The binder covered a face of β-strands and neighbouring loops, where hydrophobic side chains lay among histidines and basic residues. This surface belonged to a secretion system C-terminal sorting domain-containing protein from a Marinimicrobia bacterium, and the binder was a 68-residue, three-helix minibinder. All structures were computed, so every effect on binding is a prediction rather than a measurement.

Target sequence: MALPSVFALHQNYPNPFNPVTTINYDLPKEADVVIRIHDIMGREIVELVNDNQLPGYKTVNWNGINANGLPVSAGMYFYSIHAGEFHSVRKMIFLK

Starting binder: ESIFDRYLKFLSKFPKKFLEELAQQLSDEDFEFDYKPGENISKKELEEKIAEKMFKIAKKQYEYLKNN

Structure prediction before any mutation:
């Protein structure tokens, strides 16, 4: 299987979502990956990924649940990736 | 820390090109946001425009939730 040639953070699908969305990201080389969700107030809601990962096409889901296991309100959220020097951010819309 | 300071701190972590993509996503919403790709503005100016839009969206979401 071919590996990605560049780092990438893709648009979540579905978007808008209820209650689960998929976030795809690409790693061309091994990296320490952090993926975080922030709310419209700029507050960190949950850290979906925080580990070292081998190269590949990667997937993580979010179901609208915060770090304390509680559901969040409907609205706009941001998901971000930090993987080595690669830093990217996108928005998503959570519906209830 | 003020909400605006939090927005700027959050946005400052990302390269300008990805903030431009975020701004485009925000301009595609049913909100008033005047951003055009290739606009000749600094990264700091772009961060401030995005932060102002985030604040407006946050106010709308708060008022919606308060009434529902």
């Amino acid at each position: 299987m071919a590996l990605p040639s560049v780092f990438a953070l893709h648009q979540n699908y579905p978007n808008p979502f209820n209650p689960v969305t998929t976030i795809n990201y690409d790693l061309p080389k091994e990296a320490d990956v952090v993926i975080r969700i922030h709310d419209i107030m700029g507050r960190e809601i949950v850290e979906l990924v925080n580990d070292n990962q081998l190269p590949g096409y990667k997937t993580v889901n979010w179901n609208g649940i915060n770090a304390n296991g509680l559901p969040v309100s409907a609205g706009m959220y941001f998901y971000s990736i930090h993987a080595g020097e690669f830093h990217s951010v996108r928005k998503m819309i959570f519906l209830k | 820390e003020s909400i605006f300071d939090r927005y700027l701190k959050f946005l400052s972590k990302f390269p300008k090109k990805f903030l431009e993509e975020l701004a485009q996503q925000l301009s595609d919403e049913d909100f008033e946001f005047d951003y055009k790709p290739g606009e000749n503005i600094s990264k700091k100016e772009l961060e401030e425009k995005i932060a102002e839009k985030m604040f407006k969206i946050a106010k709308k979401q708060y008022e919606y939730l308060k009434n529902n």

At the start, the binder's first helix lay along the target's loop from Ile40 to Arg43, and the binder's next loop met the strands around His82 and His87. Its second helix faced the target's Arg90 and Lys91, and its third covered Ile40, Met76 and Phe78.

The first trial examined I3V, which greatly diminished predicted binding. Ile3, in the first helix, had rested against the target's Met41. Valine is one carbon shorter, but the variant could not be placed reliably on the target, leaving the cause unclear.

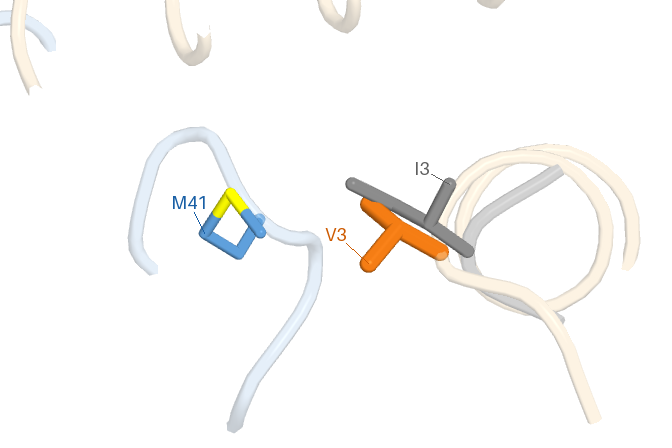
I3V beside the target's Met41, with the old side chain in gray, the new one in orange and target residues in blue. Here and below, any dashes link polar atoms that lie close in one sampled model; a bond that most other predictions lack is treated as absent in the text.

Computed affinity following Q25E fell steeply from that of the starting design. Gln25, in the second helix, had touched the target's Arg90 and Lys91 and hydrogen-bonded to the Lys91 backbone. An acid might seem suited to those basic neighbours, yet no dependable complex emerged.

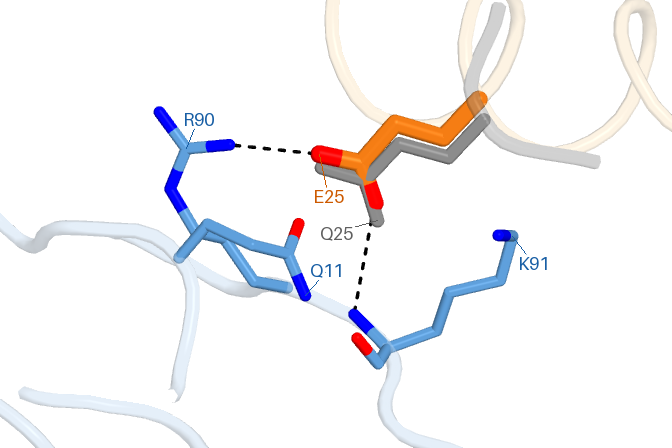
Q25E with the target's Gln11, Arg90 and Lys91.

Following A58Y, the binder was expected to bind far less tightly. Ala58, in the third helix, had sat against the target's Ile40. The variant's position was uncertain, and a tyrosine ring may have been too bulky for the space.

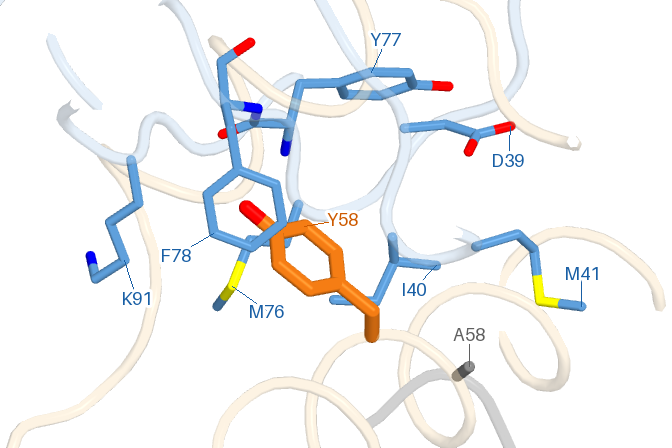
A58Y with target residues including Ile40, Met41, Met76 and Phe78.

The next trial examined K13Q, and modelled binding was greatly enhanced. Lys13, in the first helix, had leaned on the target's His82 while holding a positive charge near its Arg36. Glutamine kept the His82 contact and added a hydrogen bond to it, probably also relieving repulsion. Elsewhere, the binder's Phe10 reached the target's Val89, and its Gln25 hydrogen-bonded to the target's Gln11. This design became the running best.

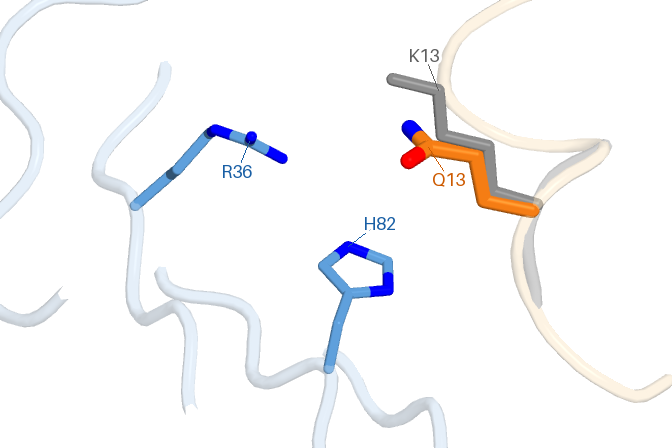
K13Q with the target's Arg36 and His82.

With Q25E tried on this new background, predicted affinity decreased sharply. Glutamate traded the hydrogen bond to the target's Gln11 for a salt bridge with Arg90 and still touched Lys91. However, the binder's Tyr7 lost the target's Gly42, and its Phe10 lost Val89, which may have outweighed the new charge pair.

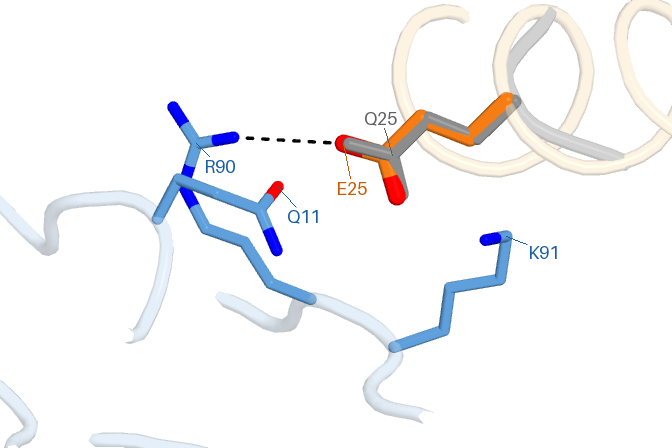
Q25E with the target's Gln11, Arg90 and Lys91.

Following Q25K, the binder was predicted to hold the target much more weakly. Lysine replaced the glutamine bonded to the target's Gln11, and no convincing arrangement was found. Repulsion from the target's Arg90 and Lys91 was plausible, although charge alone could not explain why glutamate had also fared poorly.

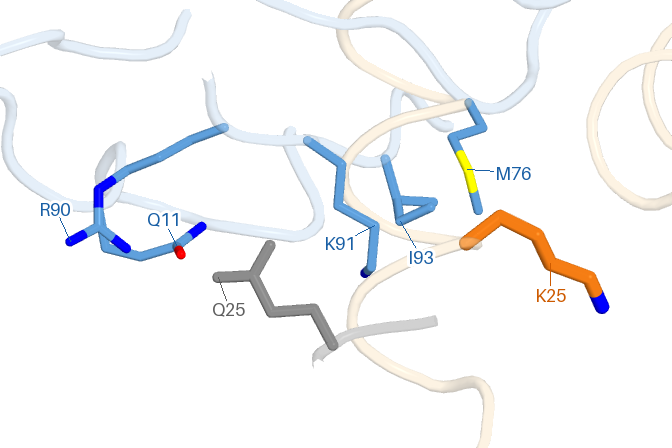
Q25K with target residues including Gln11, Arg90 and Lys91.

Next came F14R, which severely diminished computed binding. Phe14, in the binder's loop, had spread across the target's Ser80, His82, His87, Ser88 and Val89. The arginine variant found no settled placement, suggesting that a flexible, charged chain could not stand in for the flat ring.

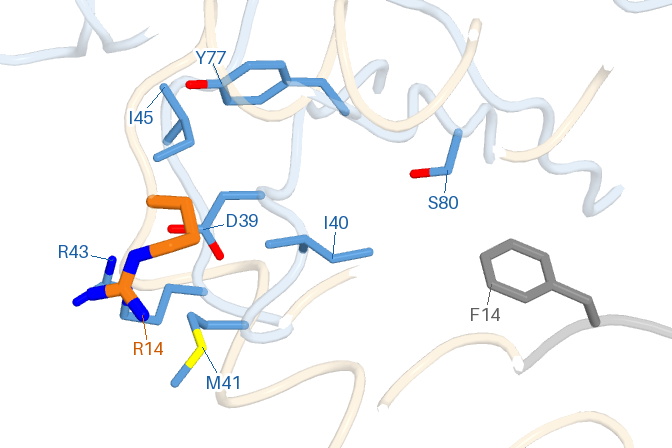
F14R with target residues including Ile40, Arg43, Tyr77 and Ser80.

Predicted affinity following E21D dropped far below that of the running best. Glu21, in the second helix, had originally formed a salt bridge with the target's Arg90 but by now only grazed it. The shorter aspartate gave no reliable complex, a result that so faint a contact did not explain.

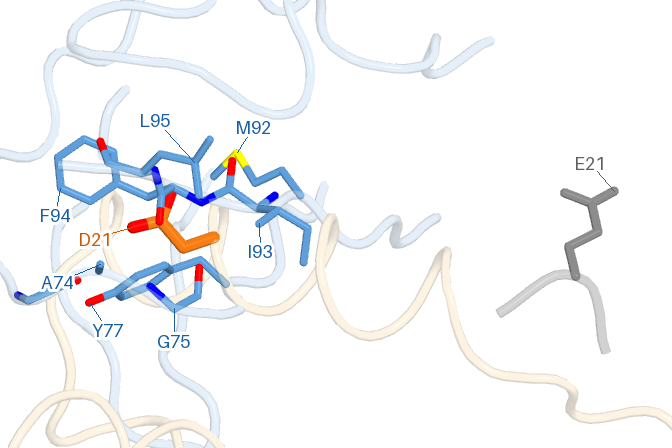
E21D with target residues including Ser73, Tyr77, Met92 and Phe94.

Following Y7M, the binder was expected to bind more tightly. Tyr7, in the first helix, had hydrogen-bonded to the backbone of the target's Ile40 and touched Met41 and Gly42. Methionine kept only Met41, and the binder's Arg6 lost its hydrogen bond to the Met41 backbone. In exchange, the binder's Phe10 reached Gly42 and its Ala58 reached Met41, so the slimmer side chain perhaps let its neighbours settle against the loop. Y7M was carried forward.

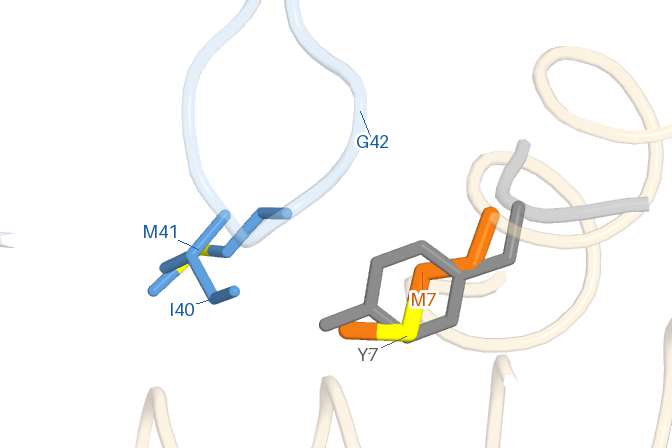
Y7M with the target's Ile40, Met41 and Gly42.

A combined trial examined L22M, Q25N and E29D in the second helix, and modelled binding was greatly diminished. Met22 kept the target's Phe78 but exchanged Lys91 for Val89. Asn25 gave up the target's Gln11 for a hydrogen bond to Lys91 involving backbone, while Asp29 lost the Lys91 salt bridge, perhaps for lack of reach. The binder's Phe10 also lost Val89, and its Phe14 lost His87 and Ser88. No single substitution could be blamed.

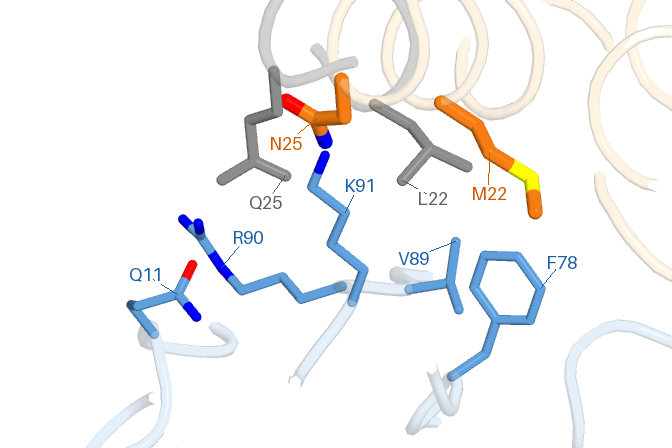
L22M and Q25N with the target's Gln11, Phe78, Val89, Arg90 and Lys91.

Computed affinity following R6E, F14S and L22W decreased steeply. The binder's Arg6 had lain against the target's Gly42 and like-charged Arg43, its Phe14 across the strands, and its Leu22 on Phe78 and Lys91. The variant could not be positioned with confidence. Loss of the ring or crowding by tryptophan might have masked any benefit of reversing the charge.

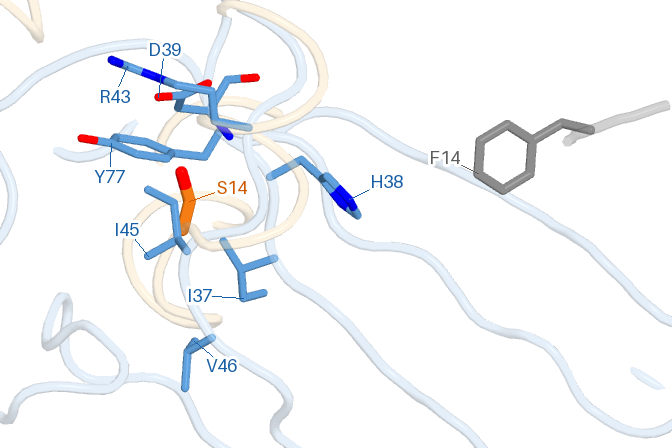
F14S with target residues including His38, Arg43, Ile45 and Tyr77.

Following P15S, the binder was predicted to bind far less tightly. Pro15 had rested on the target's His87, whereas serine made no lasting contact. The binder's Glu29 gained packing against the target's Lys91, but its Phe10 lost Val89, Leu22 lost Lys91, and Gln25 lost Gln11. Proline's rigidity may have held the loop and adjoining helices in register.

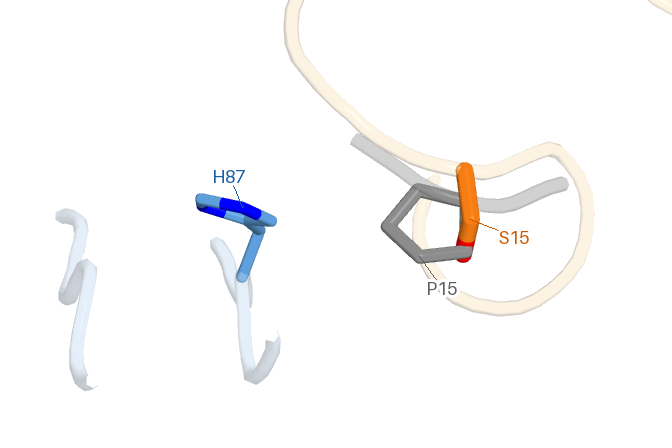
P15S with the target's His87.

Q25E, D28E and E52K were then examined together, and predicted binding was enhanced. Glu25 again exchanged the target's Gln11 for a salt bridge with Arg90 and packed against Lys91, this time with no losses elsewhere. Binder positions 28 and 52 had no persistent target contact before or after. Since Q25E alone had twice fared poorly, the gain could have depended on its companions or on the Met7 background. All three substitutions entered the running best.

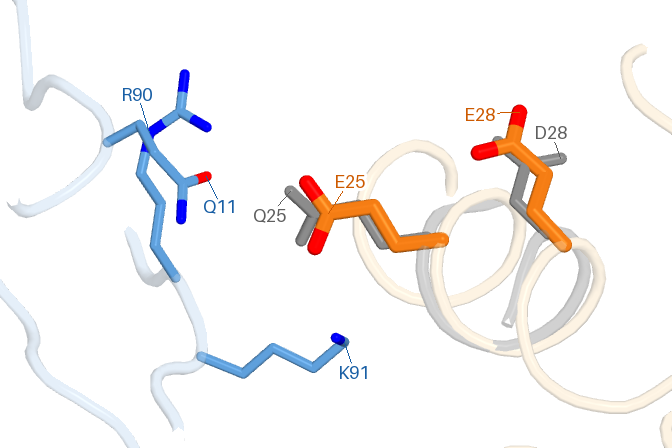
Q25E and D28E with the target's Gln11, Arg90 and Lys91.

Modelled affinity following I3V, Q24V and E63G decreased. Val3 still touched the target's Met41, which the binder's Leu65 now also reached, while binder positions 24 and 63 remained out of steady contact. The contacts did not explain the decline, though valine and glycine both favor helices less than the residues they replaced.

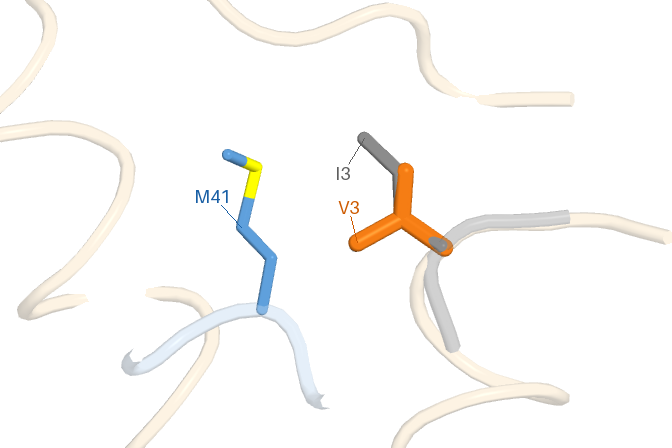
I3V with the target's Met41.

Following F10N, L22Y and E29M, the binder was expected to bind much less tightly. Its Phe10 had covered the target's His38, Gly42, Phe78 and Val89, its Leu22 had met Phe78 and Lys91, and its Glu29 had paired with Lys91. No trustworthy complex emerged. Removing a central ring, adding bulk and removing a charge could each have contributed.

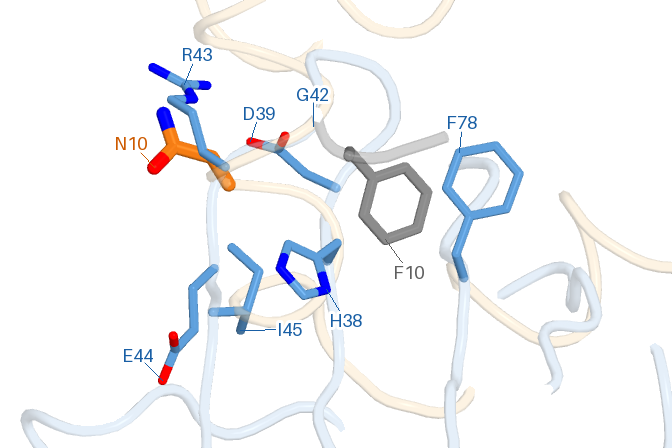
F10N with target residues including His38, Gly42 and Phe78.

The next trial examined F18S, which left computed binding essentially unaffected. Phe18, in the second helix, had lain on the target's Phe86, His87 and Ser88, whereas serine hydrogen-bonded to the Val89 backbone. The binder's Leu22 gained packing on the target's Arg90 and its Glu29 on Lys91, while its Ile3 lost Met41. Gains and losses apparently balanced, and Phe18 was retained.

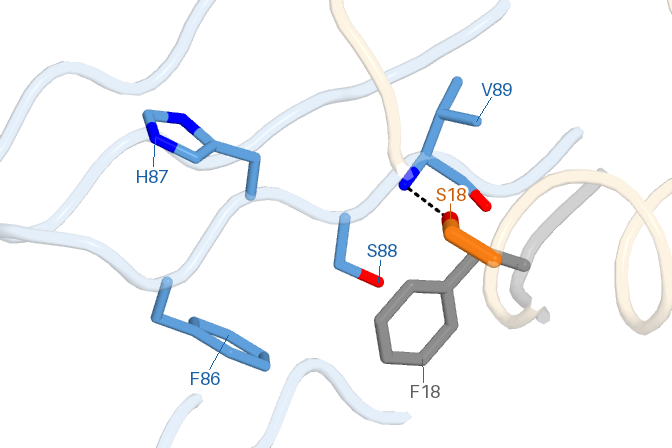
F18S with the target's Phe86, His87, Ser88 and Val89.

Predicted affinity following K17E fell sharply. Neither side chain at this second-helix position touched the target consistently, yet the binder's Ala58 lost the target's Ile40 and its Gln61 lost Gly75. The effect was presumably indirect, by a route the contacts did not reveal.

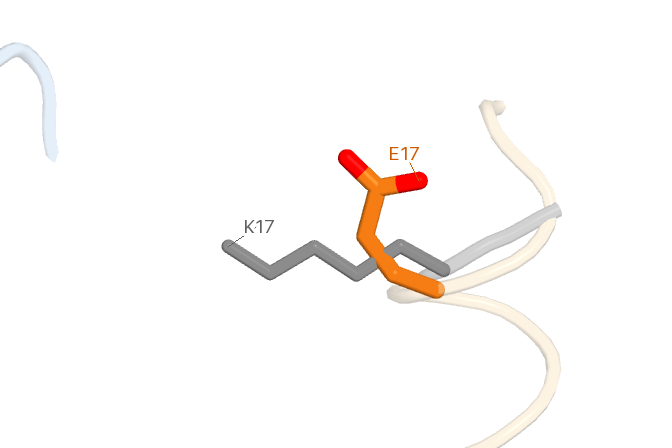
K17E, with no target residue close enough to be drawn.

Following L65V, the binder was expected to bind about as tightly as the running best. Leu65, in the third helix, had touched the target's Ser73, and the shorter valine did not, suggesting that this edge contact mattered little. Leucine was kept.

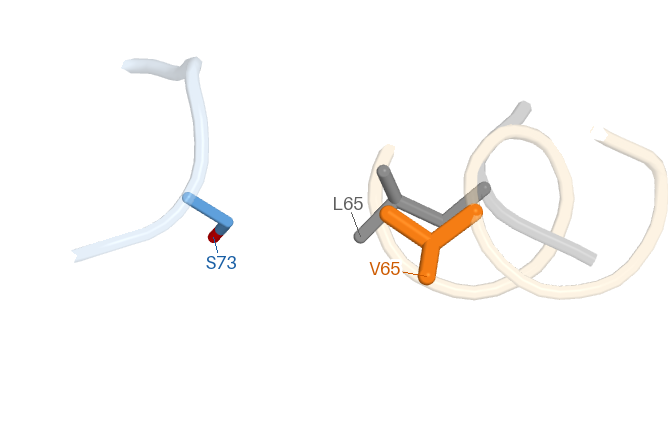
L65V with the target's Ser73.

The best design overall carried Y7M, K13Q, Q25E, D28E and E52K. It had a confidently modelled interface and was predicted to bind far better than the start.

Final binder: ESIFDRMLKFLSQFPKKFLEELAQELSEEDFEFDYKPGENISKKELEEKIAKKMFKIAKKQYEYLKNN

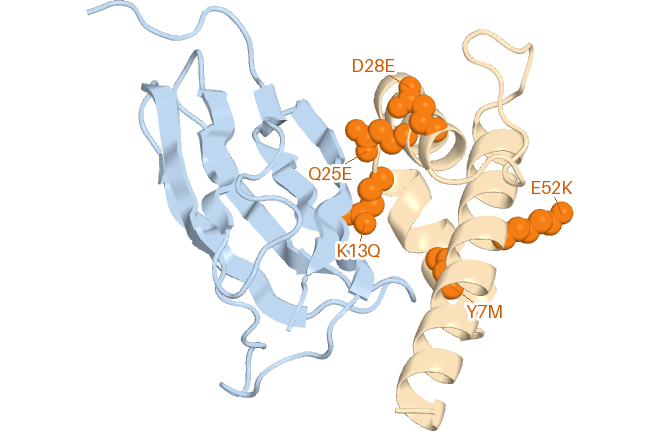
The final complex, with the target in pale blue, the binder in pale orange and side chains that differ from the start as orange spheres.

The predictions favored hydrophobic coverage of the target's strands: aromatic rings at binder positions 10 and 14, proline at 15, and Leu22, Leu26, Met54 and Ile57 over the patch formed by the target's Ile40, Met76 and Phe78. Of these, only positions 14 and 15 were tested alone. Along the target's Ile40 and Met41, they favored isoleucine at binder position 3, methionine over tyrosine at 7, and a small residue at 58. The binder's Phe18 and Leu65 appeared replaceable.

Among polar contacts, the predictions favored a neutral hydrogen-bonding side chain at binder position 13, facing the target's His82 and Arg36. Glutamates at binder positions 25 and 29 paired with the target's Arg90 and Lys91, although Glu25 helped only as part of a combination. The models argued against lysine at binder positions 13 and 25, bulk at 58, shortening Glu21 and reversing the charge of Lys17, a residue that mattered without steadily touching the target.